Designing a minibinder against a heptose bisphosphate phosphatase

The target is D-glycero-beta-D-manno-heptose 1,7-bisphosphate 7-phosphatase from Aliiglaciecola. The site is mostly loops, which carry acidic residues (D9, D11, D17, D28, D134), basic ones (K23, K98, R108, R135) and rings (H18, Y20, Y60, H93, H96). Target helices add D25, D26, S54 and R58.

Target sequence: MSNKALFLDRDGIVNLDHGYASKPDDIDFVEGIFELCRYFQQRGYLIIIVTNQSGIARGYYSEHAFSALMEWMTKQFAQQGVILTDTFYCPHHPEHGKGPYLRQCTCRKPQPGMLFDAAKKYDLDLATCVMVGDRLSDMEAARSAGVLNRFLVNQQQDSHDGCHKVTELKQIIPTVQRLLG

The starting binder has 71 residues: QLKPLTEKDREELEKLLEEIAKAVDEGDGDLAHKHMNKFKDIAKPHFSKEQQKAIASAFRKIFSKLVQYDR

Modelled complex:
Amino acid sequence: MSNKALFLDRDGIVNLDHGYASKPDDIDFVEGIFELCRYFQQRGYLIIIVTNQSGIARGYYSEHAFSALMEWMTKQFAQQGVILTDTFYCPHHPEHGKGPYLRQCTCRKPQPGMLFDAAKKYDLDLATCVMVGDRLSDMEAARSAGVLNRFLVNQQQDSHDGCHKVTELKQIIPTVQRLLG
Amino acid sequence: QLKPLTEKDREELEKLLEEIAKAVDEGDGDLAHKHMNKFKDIAKPHFSKEQQKAIASAFRKIFSKLVQYDR
């Protein structure tokens, strides 16, 4: 049996997007994120973060610093009863990268590469996965990867083909209950 | 315990604010970021955790506008 995952963007979904968050002191968790994660975890979903991190590309913090932050994040999730299975990230930027980080890549959303990497590593059936993001790039990465259930969380009037639009995380659970049971 | 803010520390912090303002005026996001980090490091033992968070938030807002933030 293939596995299923809840894919979460980090900035704007897990934590408030204050810009280039790189240290524990930069992190303000979004209201409802741990309740959302517990809901999916109880239903057999792996919890996986997929995040663009152009701050690495720009040289504002290192991959090592990012990894340390995500180890801290994993402990915070655990304290809330959530097993954060893994984090996938893109350290590149096609225009603002420095050195090896200046490149066009297949992992930077809206490209689906991080979702494919997660699927390979965890034997995921991407069609059964769920994506929650606050940007159109999250929706497109998920759509192109074959994720059927996509949630766009924002106040903007933009829409994405076939996605579910909500304005806050707490609205996702009732919608999933109607769709997936 | 918070350490008292010395005259030397005050002068250095004020100088860093001037350097940040110059870097912002010149559009130099990398330099602004470096000075903001140095300011936060020097300020850290002198300010409460709440005050440190407020300083960091103000700097992030300025910096994000300067570099046309994208993820």

All structures and binding outcomes here are computed predictions, and none has been measured. Edits are always in the binder, and each design is compared with the incumbent, the best one so far.

The first edit is K40R, in helix 2. The starting binder has no reliable pose, so K40 has no known contacts. The design scores above the start and becomes the incumbent. R40 lies against target K23 and forms a salt bridge with target D26. The charge is unchanged, so arginine's reach and broad hydrogen-bonding head probably make the difference.

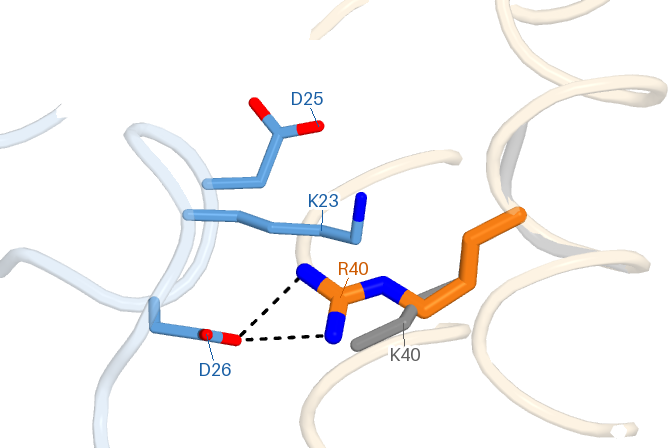
K40R beside target K23, D25 and D26, with the old side chain gray, the new one orange and target residues blue. Only one of the repeated predictions is pictured each time, with dashes for its possible hydrogen bonds; some don't hold up in repeat predictions, and the text doesn't count them.

N37R changes a helix 2 asparagine that rests on target K23. The design scores about level with the incumbent, so N37 stays. R37 pairs with target D26 but brings positive charge close to K23, while binder K53 loses its bonds to target I27 and D28. Gains and losses may simply cancel.

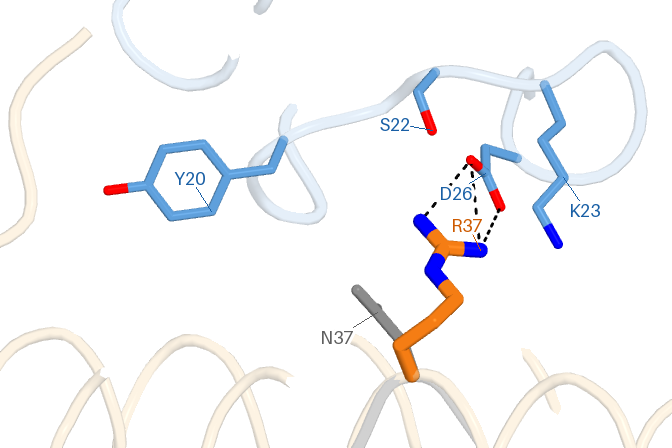
N37R with target Y20, S22, K23 and D26.

Next comes D41E/V67E/D70E. Binder D41 pairs with target K23, and V67 grazes target Y20 and Y60. Binder D70, in the C-terminal tail, hydrogen bonds to target S54 and H93 and pairs with R58. The set is predicted to impair binding severely. No dependable pose remains, and the blame cannot be assigned to any one edit.

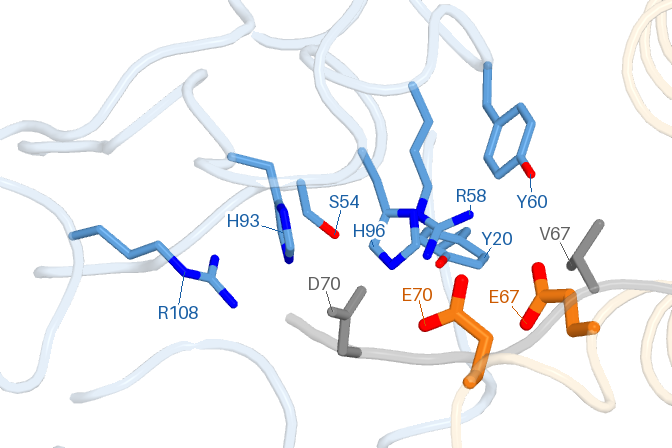
D70E and V67E laid onto the incumbent's pose, near target Y20, S54, R58, Y60 and H93.

V67F alters only that helix 3 valine, with its light touch on target Y20 and Y60. This is expected to be a weaker binder. Its placement is uncertain, perhaps because a rigid ring is too bulky beside the two tyrosines.

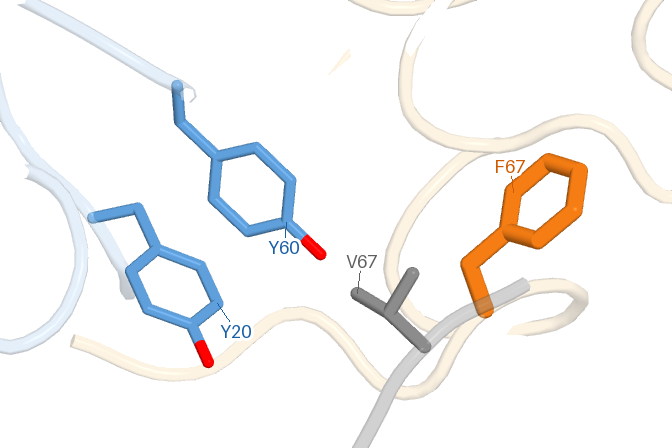
V67F laid onto the incumbent's pose, beside target Y20 and Y60.

R40A removes the side chain that contacts target K23 and D26. The design is inferior by the score and has no clear pose. With lysine and alanine both trailing arginine, the R40 salt bridge seems to help locate helix 2.

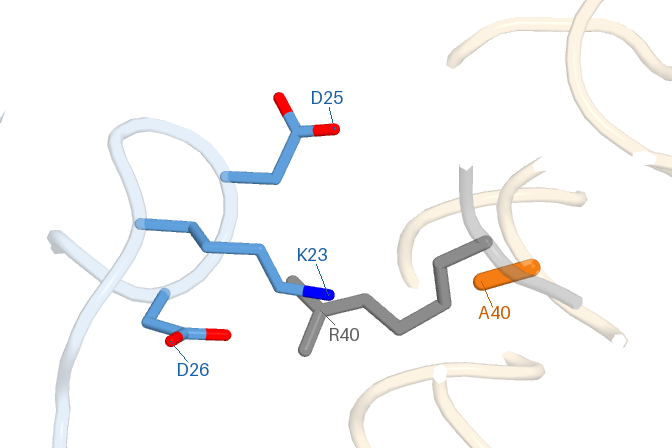
R40A with target K23, D25 and D26.

N37E puts an acid in place of the asparagine lying on target K23. It is predicted to improve binding and is carried forward. E37 turns the contact into a salt bridge, and that charge match is the likely benefit.

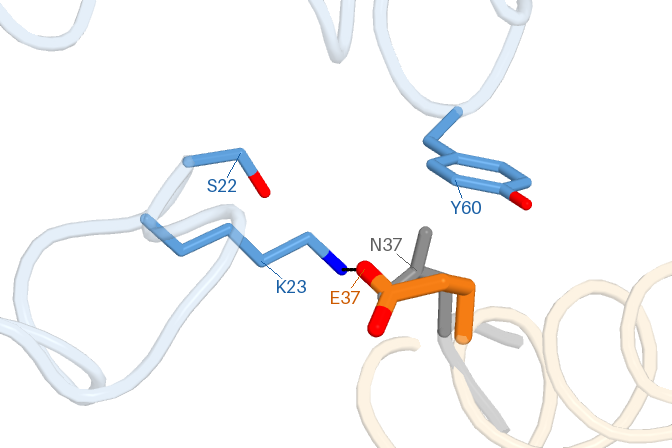
N37E with target S22, K23 and Y60.

K53Y changes a helix 3 lysine that touches target D25, hydrogen bonds to the I27 backbone and pairs with D28. The design scores below the incumbent, and the model cannot place it with confidence. A neutral ring presumably cannot stand in for a flexible cation on this acidic stretch.

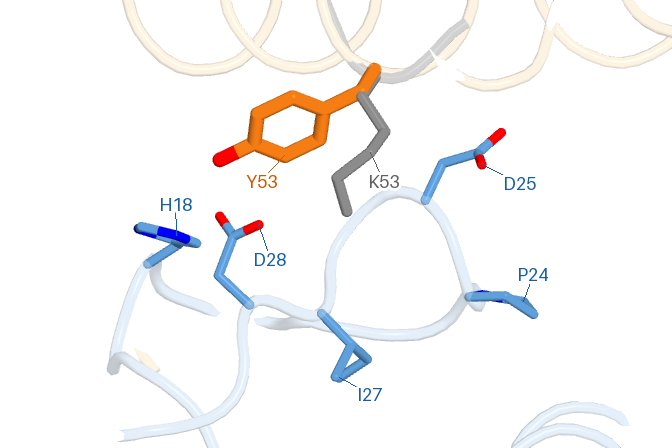
K53Y laid onto the incumbent's pose, near target H18, D25, I27 and D28.

R71K edits the binder's C-terminal residue. R71 forms salt bridges with target D9, D17 and D134, contacts D11 and R135, and bonds through its backbone to S54 and R108. The edit is predicted to boost binding and joins the incumbent. K71 gives up the D17 bridge, keeps the rest and adds a backbone bond to target Q53. Its compact amine may fit this acidic pocket more comfortably than arginine's wide head.

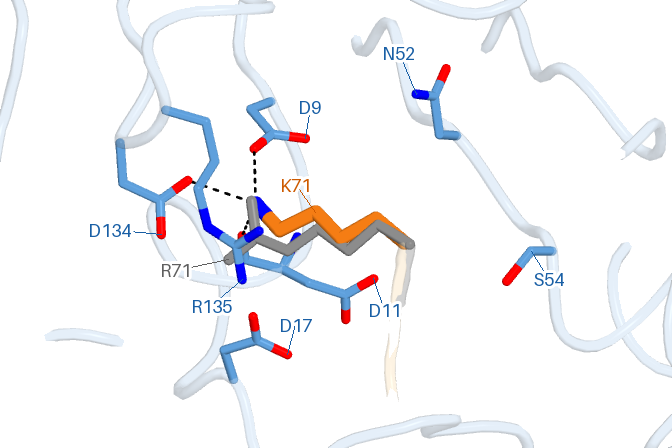
R71K among target D9, D11, D17, S54, D134 and R135.

E37R reverses the charge of the glutamate paired with target K23. The design scores far below the incumbent. R37 reaches target D26 but sits close to K23, and binder K53 loses its hold on target D25 and I27. Trading attraction for repulsion plausibly hurts, at least with the rest of the binder as it stands.

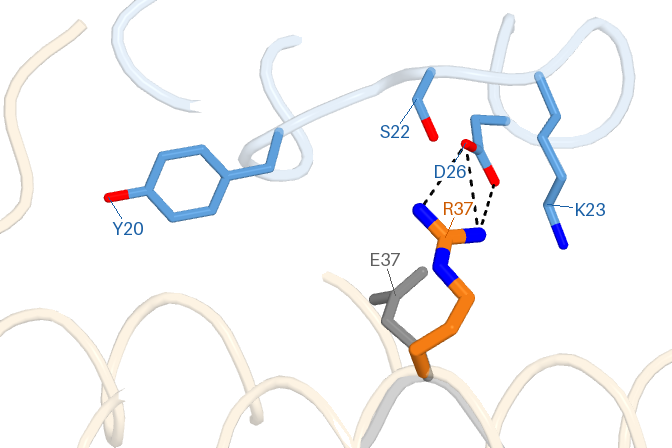
E37R with target Y20, S22, K23 and D26.

K71E reverses the charge of the lysine paired with target D9 and D134. This is expected to be a much weaker binder. No convincing pose is found, probably because the pocket's aspartates repel a glutamate.

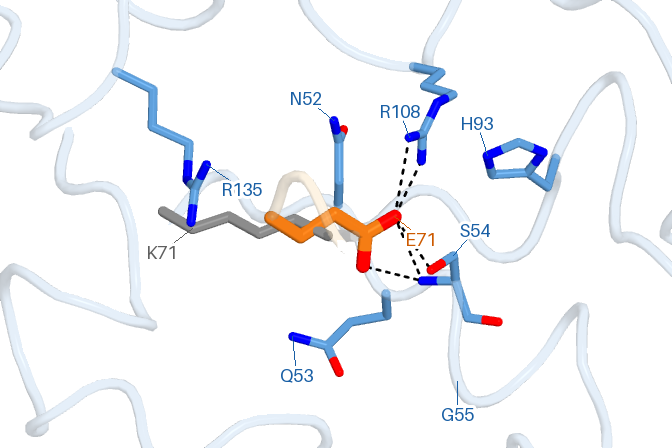
K71E near target Q53, S54, R108 and R135.

E37R/F63L/V67T combines three edits. Binder E37 pairs with target K23, F63 lies against target Y20 and Y60, and V67 only brushes those rings. The design is superior by the score, and all three edits are carried forward. R37 again pairs with target D26 close to K23, and L63 touches only Y20. T67 hydrogen bonds to target Y20 and meets R58 through both packing and a backbone bond. Binder D30 and H33 also settle onto target Y60 and Y20, respectively.

Since E37R alone is a large predicted loss, the two helix 3 edits apparently change the balance, perhaps by letting the binder seat differently around the tyrosines. Their separate contributions are unknown.

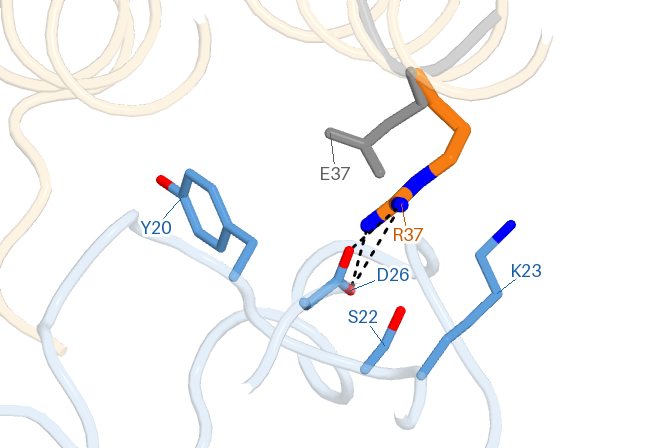
E37R in the three-edit design, with target Y20, S22, K23 and D26.

Q68G removes a tail glutamine that hydrogen bonds to target H96. The edit is predicted to diminish binding. G68 makes no lasting contact, and glycine may also leave the tail too floppy.

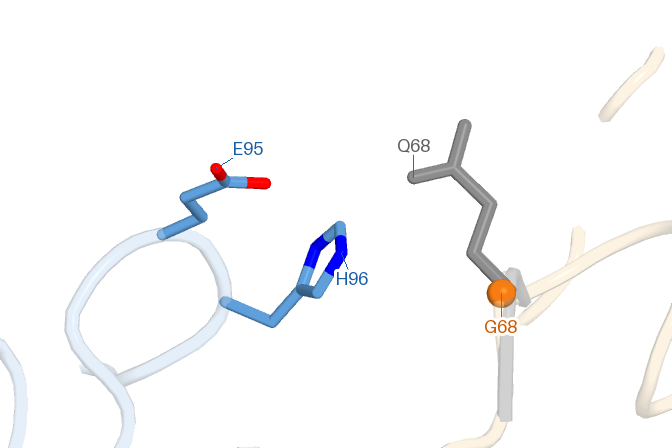
Q68G near target E95 and H96.

Y69W replaces a tail tyrosine that hydrogen bonds to target D17 and nestles against D17, G19 and Y20. The design is markedly inferior by the score. W69 keeps only the Y20 contact, and the binder also loses the bridge from R40 to target D26 and the bond from R60 to the target D17 backbone. Tyrosine's hydroxyl and smaller ring probably both suit this spot.

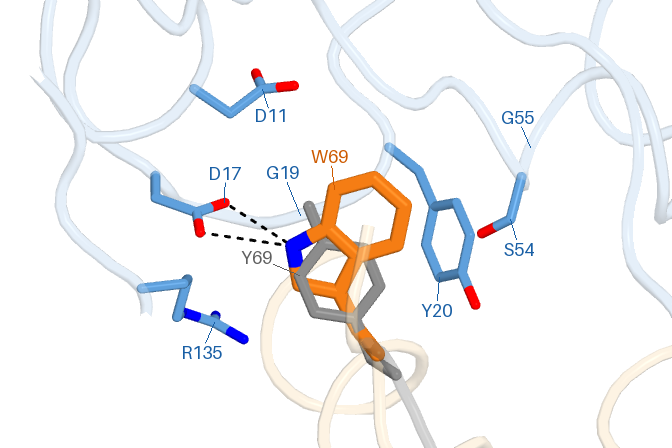
Y69W with target D11, D17, G19 and Y20.

K49Y changes the helix 3 lysine paired with target D28. It is predicted to impair binding. Y49 packs against target L16, V30 and E31 and bonds to the E31 backbone, but the D28 bridge goes, as do those from binder D30 to target K98 and binder D41 to target K23. The new packing seems not to repay the lost charge pairs.

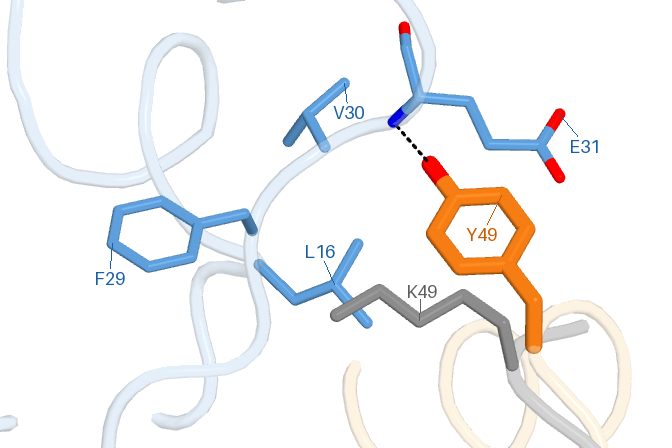
K49Y with target L16, F29, V30 and E31.

In E19K/F59H/K71P, binder E19 and F59 have no regular target contact, while K71 pairs with target D9 and D134. The design scores far below the incumbent. K19 and H59 likewise stay off the target. P71 retains the backbone bonds to target S54 and R108 but loses both salt bridges and the bond to D11. That is the obvious suspect, although the other two edits could disturb the binder's fold.

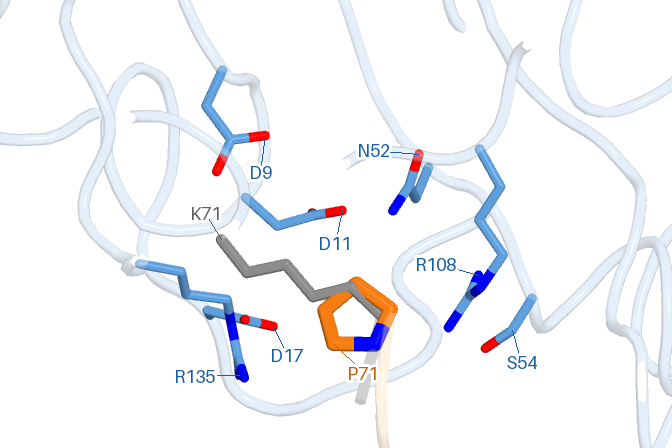
K71P among target D9, D11, D17, S54, R108 and R135.

H33L replaces a helix 2 histidine that contacts both target Y20 and Y60. A large drop in binding is predicted. L33 touches only Y60, and binder D30 loses its packing and hydrogen bond with that residue. A flat, polar ring may be what holds this patch together.

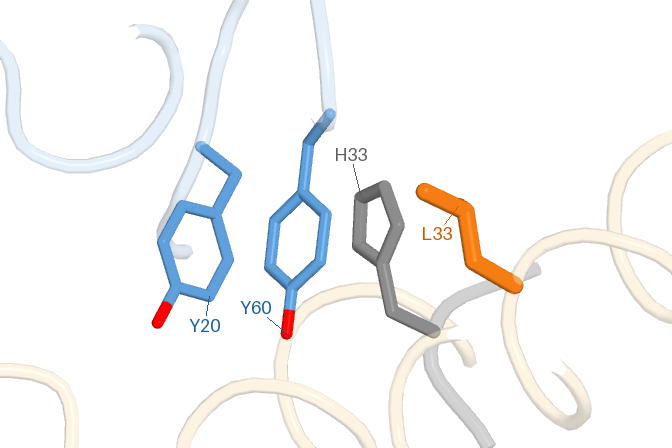
H33L beside target Y20 and Y60.

The best design overall is therefore the one from E37R/F63L/V67T, which differs from the start by N37R/K40R/F63L/V67T/R71K. It scores far above the start and has a confidently predicted interface.

Final sequence: QLKPLTEKDREELEKLLEEIAKAVDEGDGDLAHKHMRKFRDIAKPHFSKEQQKAIASAFRKILSKLTQYDK

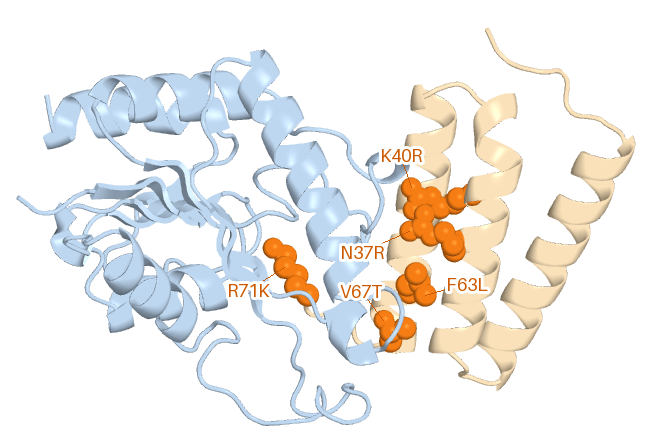
The final complex, with the target pale blue, the binder pale orange and side chains that differ from the start as orange spheres.

The predictions favor a binder whose tail reaches into the target's acidic pocket. That means lysine at binder position 71 for target D9 and D134, tyrosine at 69 for target D17 and Y20, and glutamine at 68 for target H96. Along the helices, they favor arginine at 40 for target D26, lysines at 49 and 53 near target D28, and histidine at 33 against target Y20 and Y60. Position 37 depends on context: glutamate does best alongside binder F63 and V67, while arginine appears in the top design with the smaller L63 and polar T67.

They disfavor an acid at 71, larger aromatic side chains at 67 or 69, trimming the side chains at 40 or 68, leucine at 33, and tyrosine in place of either lysine near target D28.